# Fitting a nanobody to a flavin reductase

The site on this flavin reductase from Micromonosporaceae poses a mixed chemical problem. Leucines and alanines on helices lie beside proline-rich loops, with charged residues scattered among them. A binder must cover the nonpolar surface while leaving the polar groups either partnered or in water.

Target sequence: MSGSRSHIPSRPLWYCHSCPGVPWPCPPARASLLAEYADDRTALAVYLGSNLYEALADLHRLRPNPGPDAAAVFARFLAWAVPPRAPYWPEGEPSRNQRP

Starting binder, a nanobody of 122 residues: QVQLQESGGGLVQPGGSLTLSCAASGYTFSDYDNGWFRQAPGKENEGVAAIFNIDGRTTYADSVKGRFTISRDNAKDTVYLRMNSLKPEDTAIYYCASWDVFYVDDPDDAYWGQGTQVTVSS

Modelled complex:
């Protein structure tokens, strides 16, 4: 068999190199990162934070007005990798349209 | 109300061709990225082809490169997948999706169609 393909970001749009149309980090990339950093989740957060910074910069350079939605890109890169904190206000904001 | 409606699926023999269409309504189609995804029985959903709004670049899964072509027509709010040299391995439900790469908080949080079946069999 040919070698496996990496689920790495394709810059400057930051979609998954191996999964056409899937924004990075794709589900396989998330699973691999959680396994790789199982013993050091602080290191995972630092790694994802540096990628978040680069992604916001790349996306802003491509389209500065309107620029990328920083909250959405933060959620995409980091929210799945860190435990949620207790909220100060009620949760339950409606999500956008989801897959069928 | 956002809608994506796929059409053009069906039964075809190996080596045949089909063109899938996805008609969009309820949003400004030309501001979004588009893609085709597929799910075969017993397999996970996988990306097949995408076309990006910002510069029109396209990407394809390795398994379909050279055989499939994604295109879009902003005047008709429609994205197409032309599929040539079809193989039994291409049998799947094909889904159209639309997203904005500048505003995506979850990779699965796109607008999705209902799917169209493509079956490649003798």

Numbering runs sequentially along each chain and follows no antibody scheme. All structures and binding outcomes described here come from computer prediction, and none has been measured.

At the start, the binder's CDR3 loop meets the target's helical residues L59, L62, A72 and R76 and reaches loop residues such as P23 and D69. CDR2 covers target L13 and Y15, while the framework lies against target P20, G21 and V22. Each variant is made from the best design so far and compared with it.

## CDR3 against the helices and loops

As a result of V101I in CDR3, predicted affinity increases greatly. The valine touches target L13 and forms a backbone hydrogen bond with target R76. Isoleucine keeps both and also reaches target P23, so its extra carbon plausibly improves the nonpolar fit. The pose shifts too, bringing binder F102 onto target L13 and taking binder F37 off target G21. I101 is carried forward.

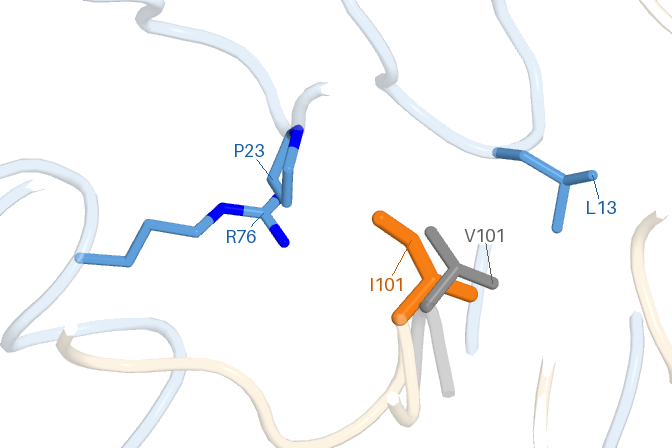
V101I is shown with target L13, P23 and R76, with the old side chain gray, the new one orange and target residues blue, as in all the close-ups. Each close-up shows one of several predicted models, with close polar atoms joined by dashes; the text follows the consensus of the predictions, so the two can differ.

Predicted binding strength for the D105A variant is higher than for the best design so far. Both residues lie against target A72, but alanine may suit that nonpolar neighbor better than a carboxylate, which is costly to strip of water. The pose moves again: A105 makes a backbone-to-backbone hydrogen bond with target R76, and binder D33 and W99 gain hydrogen bonds to target Y15. Binder R57 and I101 leave target L13, and binder T59 leaves Y15. A105 is kept.

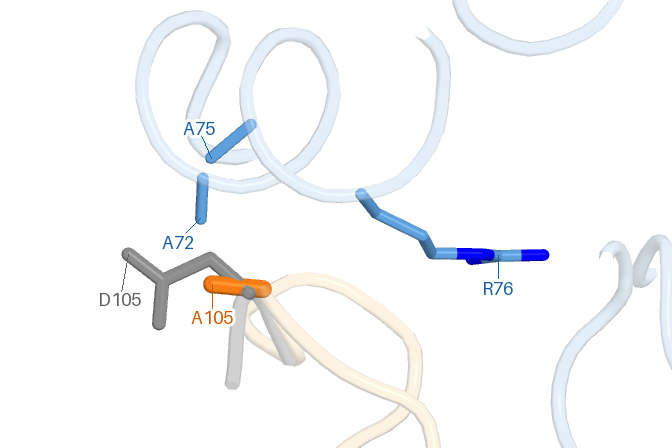
D105A is shown with target A72, A75 and R76.

Swapped into the best design so far, A50N, F102L and A105I severely impair predicted binding. No reliable pose emerges, so the new contacts are unknown. Beforehand, binder A50 in CDR2 grazes target P20 and G21, F102 rests on target L59, R63 and P68, and A105 sits against target A72. Enlarging either alanine could cause crowding, and leucine could cover less than the ring, but these effects cannot be separated. None of the substitutions is kept.

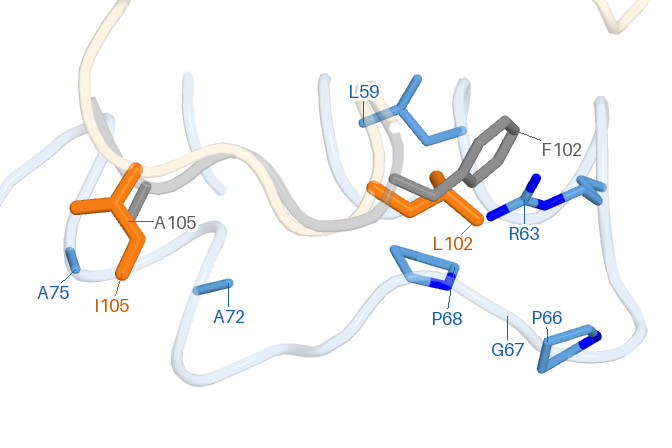
F102L and A105I are shown with target residues including L59, R63, P68, A72 and A75.

As a result of W99K, F102D and Y103P, all in CDR3, predicted affinity falls steeply. This variant also lacks a trustworthy pose. It gives up W99's hold on target Y15 and G21, the F102 ring beside target L59, and Y103's contact with target D69. Charges replacing aromatic rings, or a proline constraining the loop, could each be responsible. The set is dropped.

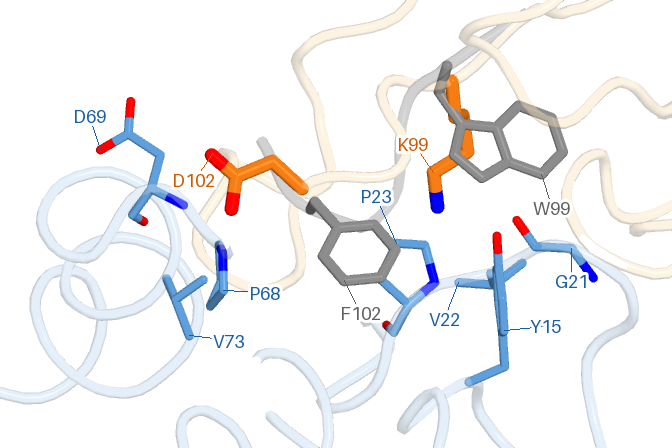
F102D and W99K are shown near target Y15, G21, P68 and D69, with the variant laid onto the earlier design's pose.

## The stretch from target L13 to P23

Binding strength for the variant with A50T, I101M and P107F is predicted to be level with the best design so far. T50 makes fuller contact with target G21 than alanine does. M101 retains target P23 and gains a backbone hydrogen bond with R76, but lacks isoleucine's contact with Y15. In CDR3, F107 trades target P27 and R30 for V22 and P23. Binder D33 and W99 lose their hydrogen bonds to Y15, so gains and losses may cancel. The substitutions are not retained.

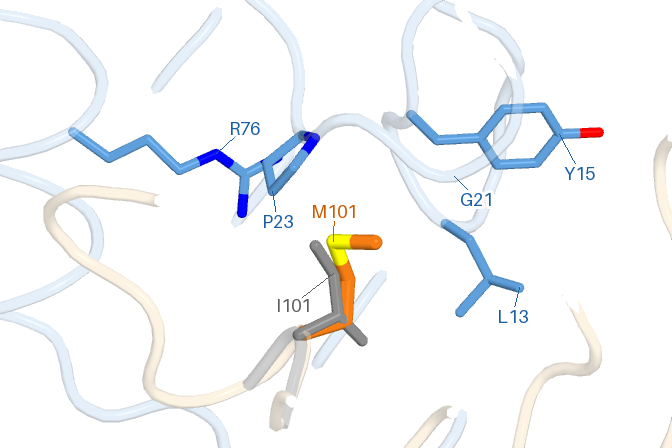
I101M is shown with target L13, Y15, G21, P23 and R76.

Introduced together, F52L and P107L boost predicted binding. In CDR2, L52 stays on target Y15 but gives up the phenylalanine's contact with L13. L107 leaves target P27 and R30 for V22 and P23, a nonpolar pair that should suit a leucine. Binder F102 adds contacts with target L13 and L62, while A105 loses its backbone bond with R76, which therefore seems dispensable. Neither substitution can be credited alone, and both go forward.

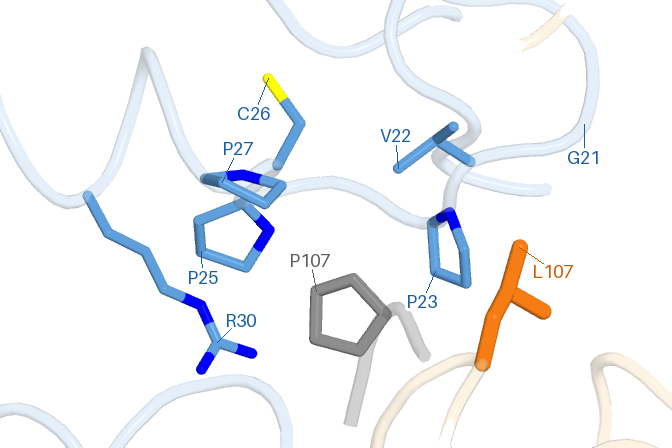
P107L is shown with target residues including V22, P23, P27 and R30.

With D109G in CDR3, predicted affinity holds. Neither aspartate nor glycine makes lasting contact with the target, which probably explains why removing the charge matters so little. D109 stays.

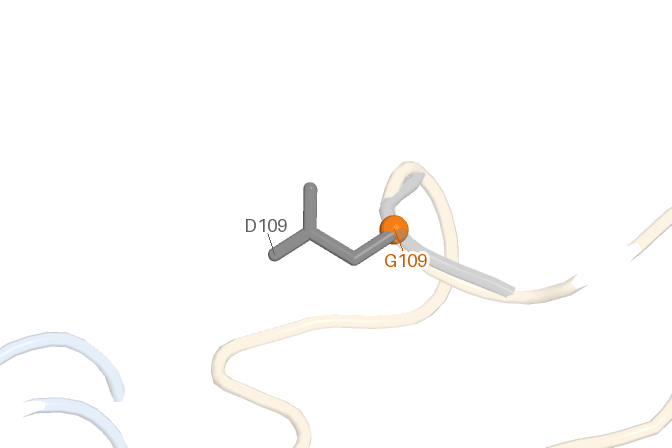
D109G is shown with no target residue close enough to be drawn.

Binding strength for the I101Y variant is predicted to be far lower than for the best design so far. Isoleucine touches target Y15 and P23. Tyrosine adds L13, L59 and R76, with hydrogen bonds to R76 and to the target backbone from L13 to Y15. Binder F102 loses target L13, although binder I54 gains it. The richer contacts do not explain the decline, but a rigid ring may strain the fit or bury polar groups at a cost. I101 remains.

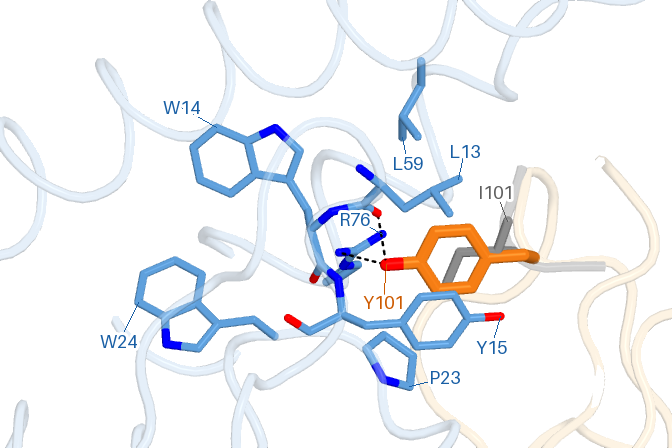
I101Y is shown with target residues including L13, W14, Y15, P23, L59 and R76.

## Target R63 and the middle of CDR3

Placed in the best design so far, D100W, I101M and L107E sharply weaken predicted binding. The model finds no dependable pose. Tryptophan cannot reproduce D100's salt bridge with target R63, and glutamate puts a charge where L107 meets target V22 and P23. Methionine, replacing the isoleucine beside target Y15 and P23, has already appeared in a level variant. Suspicion therefore leans toward the other two substitutions, and all three are discarded.

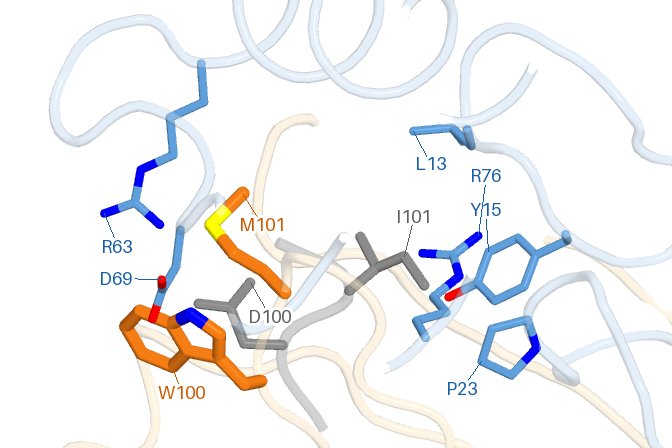
I101M and D100W are shown with target residues including Y15, P23, R63 and R76.

As a result of A50T, W99R and F102Q, predicted affinity decreases greatly. T50 moves from alanine's contact with target P20 to G21, and both T50 and R99 hydrogen-bond to the G21 backbone. R99 still touches target Y15 but lacks tryptophan's hydrogen bond to it. Q102 forms hydrogen bonds with target R63 and the L59 backbone, while losing the ring's nonpolar contacts with L13, L59 and L62. Polar bonds seem a poor exchange for aromatic packing here, though no single substitution is isolated. The variant is set aside.

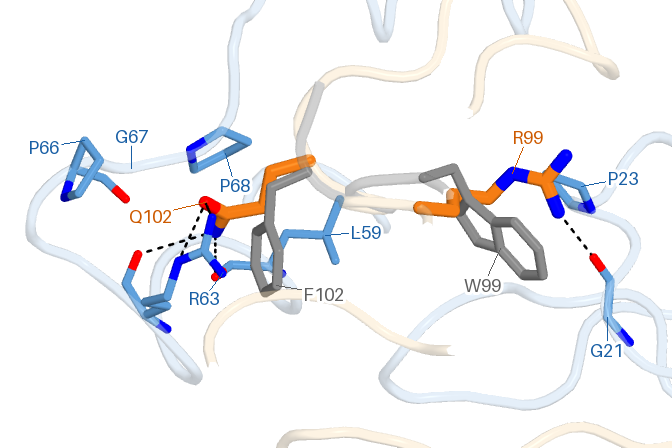
F102Q and W99R are shown with target residues including G21, P23, L59, R63 and P68.

Predicted binding strength for the variant with Y103R, V104L and D106S in CDR3 is higher than for the best design so far. R103 lies against target D69, as the tyrosine does. L104, like valine, only brushes target P23, A72 and R76, and S106 loses aspartate's faint contact with target R30. Binder I101 and F102 slip off target P23 and P68, respectively. These contacts do not account for the gain, although a positive charge near D69 may help. All three substitutions are carried forward.

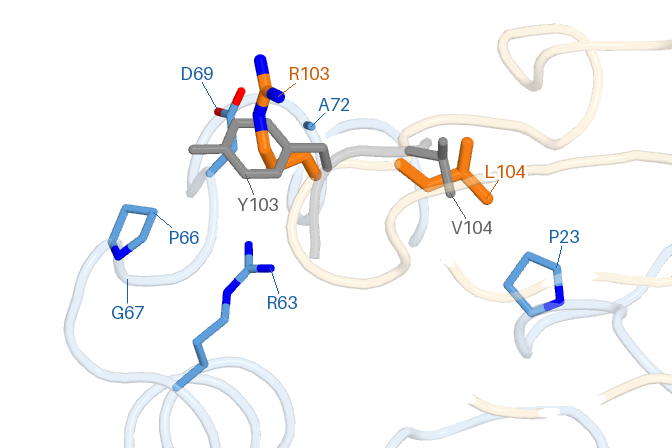
Y103R and V104L are shown with target residues including P23, R63, D69 and A72.

## The surfaces around target P23 and Y15

Swapped into the best design so far, L104F greatly impairs predicted binding. The leucine skims target P23, A72 and R76, whereas phenylalanine settles against P23. That closer contact offers no explanation for the loss, though the ring may be too bulky for the loop to sit comfortably. L104 stays.

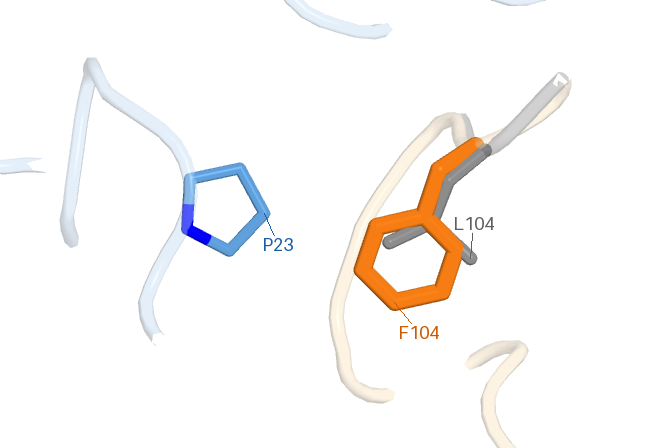
L104F is shown with target P23.

After L52M, predicted affinity is about unchanged. Methionine keeps leucine's contact with target Y15 and extends to L13. The added reach brings no evident benefit, which suggests that either nonpolar chain serves here. L52 is retained.

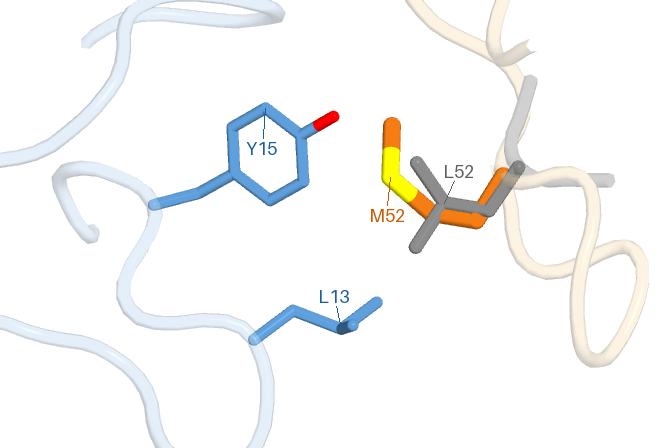
L52M is shown with target L13 and Y15.

Binding strength for the variant with D33I, I54T and L107T is predicted to be far below that of the best design so far. In CDR1, I33 cannot make aspartate's hydrogen bond to target Y15, and binder W99 loses its bond to Y15 too. T54 gives up isoleucine's contact with target L62, and T107 only grazes the target around P23, where leucine covers V22 and P23. A new salt bridge from binder D31 to target R63 apparently cannot offset these combined losses. None of the three is adopted.

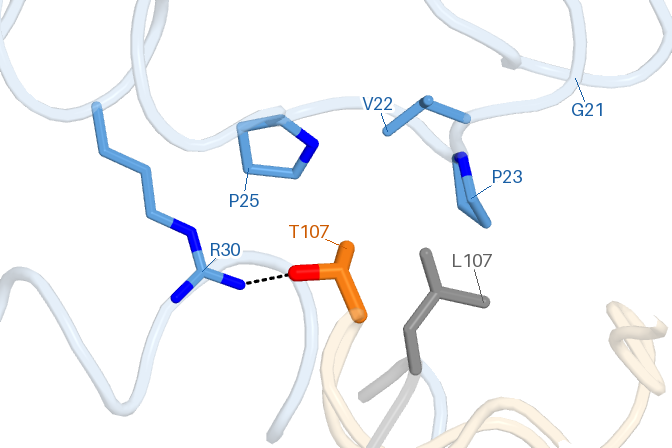
L107T is shown with target G21, V22, P23, P25 and R30.

Made together, D100Y and L104F heavily reduce predicted binding. Tyrosine replaces the salt bridge to target R63 with a glancing contact. F104 presses on target P23 and R76, which leucine only brushes, while binder L107 loses P23 and F102 loses target L13. Because L104F alone causes a large predicted drop, this variant cannot establish what the salt bridge is worth. Neither substitution is kept.

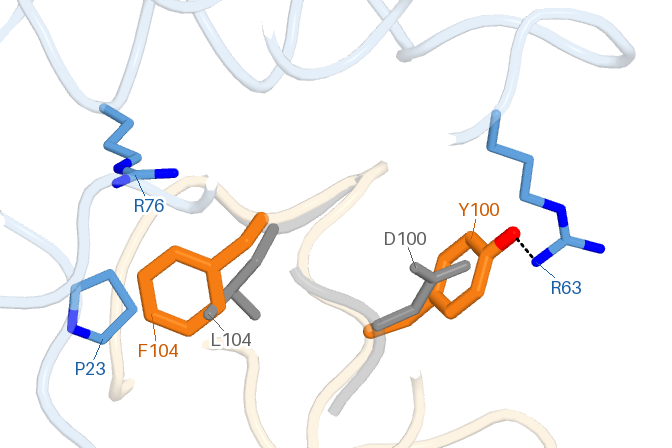
L104F and D100Y are shown with target P23, R63 and R76.

## The target's leucines and the flanks of CDR3

As a result of L52F, T59V and F102L, predicted affinity decreases. F52 adds target L13 to its contact with Y15, and binder V59 meets target P20 more fully than threonine does. L102 keeps target L59, R63 and the backbone bond with D69, and picks up P68, but loses L13 and L62. Thinner coverage of the target's leucines is a plausible cause, although the return to F52 may also contribute. The set is not carried forward.

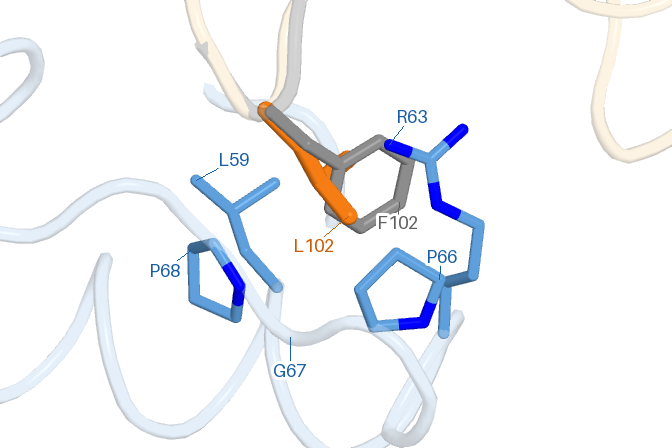
F102L is shown with target residues including L59, R63 and P68, with the old binder laid onto the new pose.

Predicted binding strength for the variant with D31N and L104F is much lower than for the best design so far. Position 31 in CDR1 has no persistent target contact as either aspartate or asparagine. F104 again turns leucine's light touch into firm contact with target P23. The result resembles that of L104F alone, so the ring is the likely cause. Both substitutions are dropped.

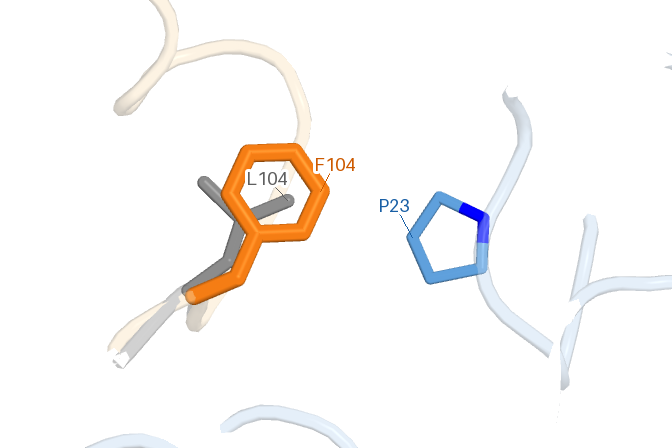
L104F is shown beside target P23.

Swapped into the best design so far, I101V, A105S and L107G impair predicted binding. V101 still touches target Y15 and S105 still touches A72, but glycine has no side chain to replace leucine's contact with V22 and P23. Binder L104 gains P23 and F102 gains target P68. The loss of nonpolar bulk at 107, at 101 or at both probably outweighs those additions. The earlier residues remain.

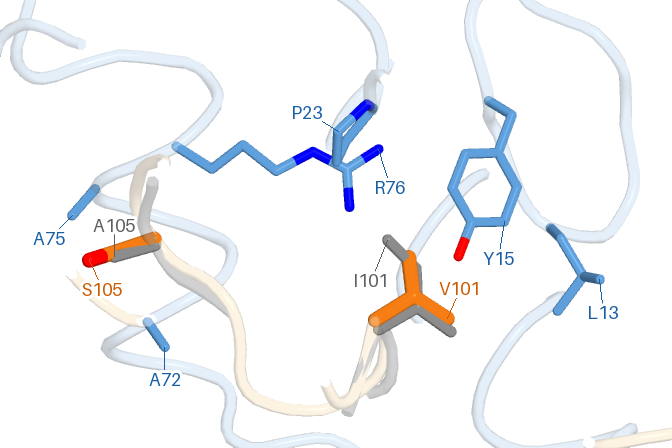
I101V and A105S are shown with target residues including Y15, P23, A72 and R76.

With F102T and L104I, predicted affinity declines. T102 keeps target L59 and the backbone bond with D69 and gains P68, but loses the ring's contacts with L13, L62 and R63. I104 skims the same residues as leucine. Binder R103 gains a salt bridge with target D69 and a hydrogen bond to the G67 backbone, apparently too little to compensate. The lost ring is the likelier cause, though it is not isolated, and neither substitution is adopted.

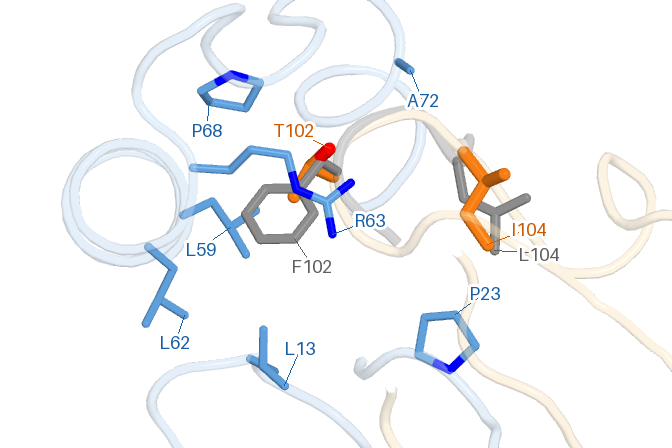
F102T and L104I are shown with target residues including L13, P23, L59, L62 and R63.

## What the site asks of a binder

The best design overall carries F52L, V101I, Y103R, V104L, D105A, D106S and P107L. It is predicted to bind far better than the starting nanobody, and its interface is modelled with confidence.

Final sequence: QVQLQESGGGLVQPGGSLTLSCAASGYTFSDYDNGWFRQAPGKENEGVAAILNIDGRTTYADSVKGRFTISRDNAKDTVYLRMNSLKPEDTAIYYCASWDIFRLASLDDAYWGQGTQVTVSS

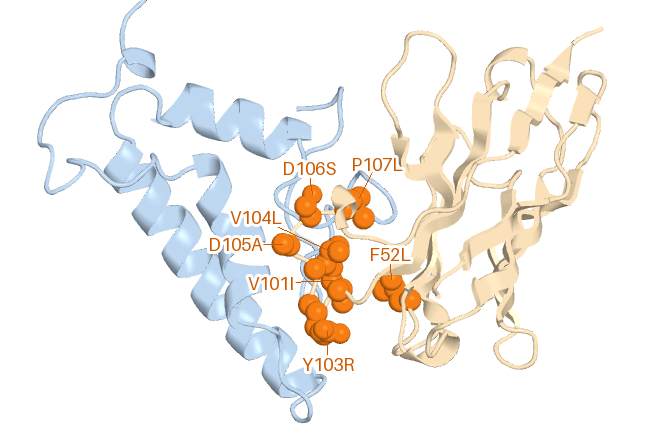
The whole final complex is shown with the target pale blue, the binder pale orange and the side chains that differ from the start as orange spheres.

The predictions favor a largely nonpolar CDR3 with side chains of well-matched size. Single substitutions give the clearest support for isoleucine at binder position 101, beside target Y15, and alanine at 105, against target A72. F102 spans target L13, L59, L62 and R63 while its backbone bonds to D69. Every variant lacking that ring fares worse, although each carries other substitutions too. Combined changes also favor leucine at 107, over target V22 and P23, and leucine at 104. At 52, leucine and methionine serve about equally against target Y15.

Polar contacts surround this core. The favored design keeps binder D33 and W99 hydrogen-bonded to target Y15, pairs D100 with target R63 and framework D62 with target R5, and places R103 beside target D69. Their individual worth remains untested.

The predictions argue most directly against tyrosine at 101, phenylalanine at 104 and aspartate at 105. More tentatively, they discourage charged or polar replacements for W99, F102 and L107, and shrinking 107 to glycine. Additional contacts alone are a poor guide on this surface, where a larger side chain can touch more of the target and still lower predicted affinity.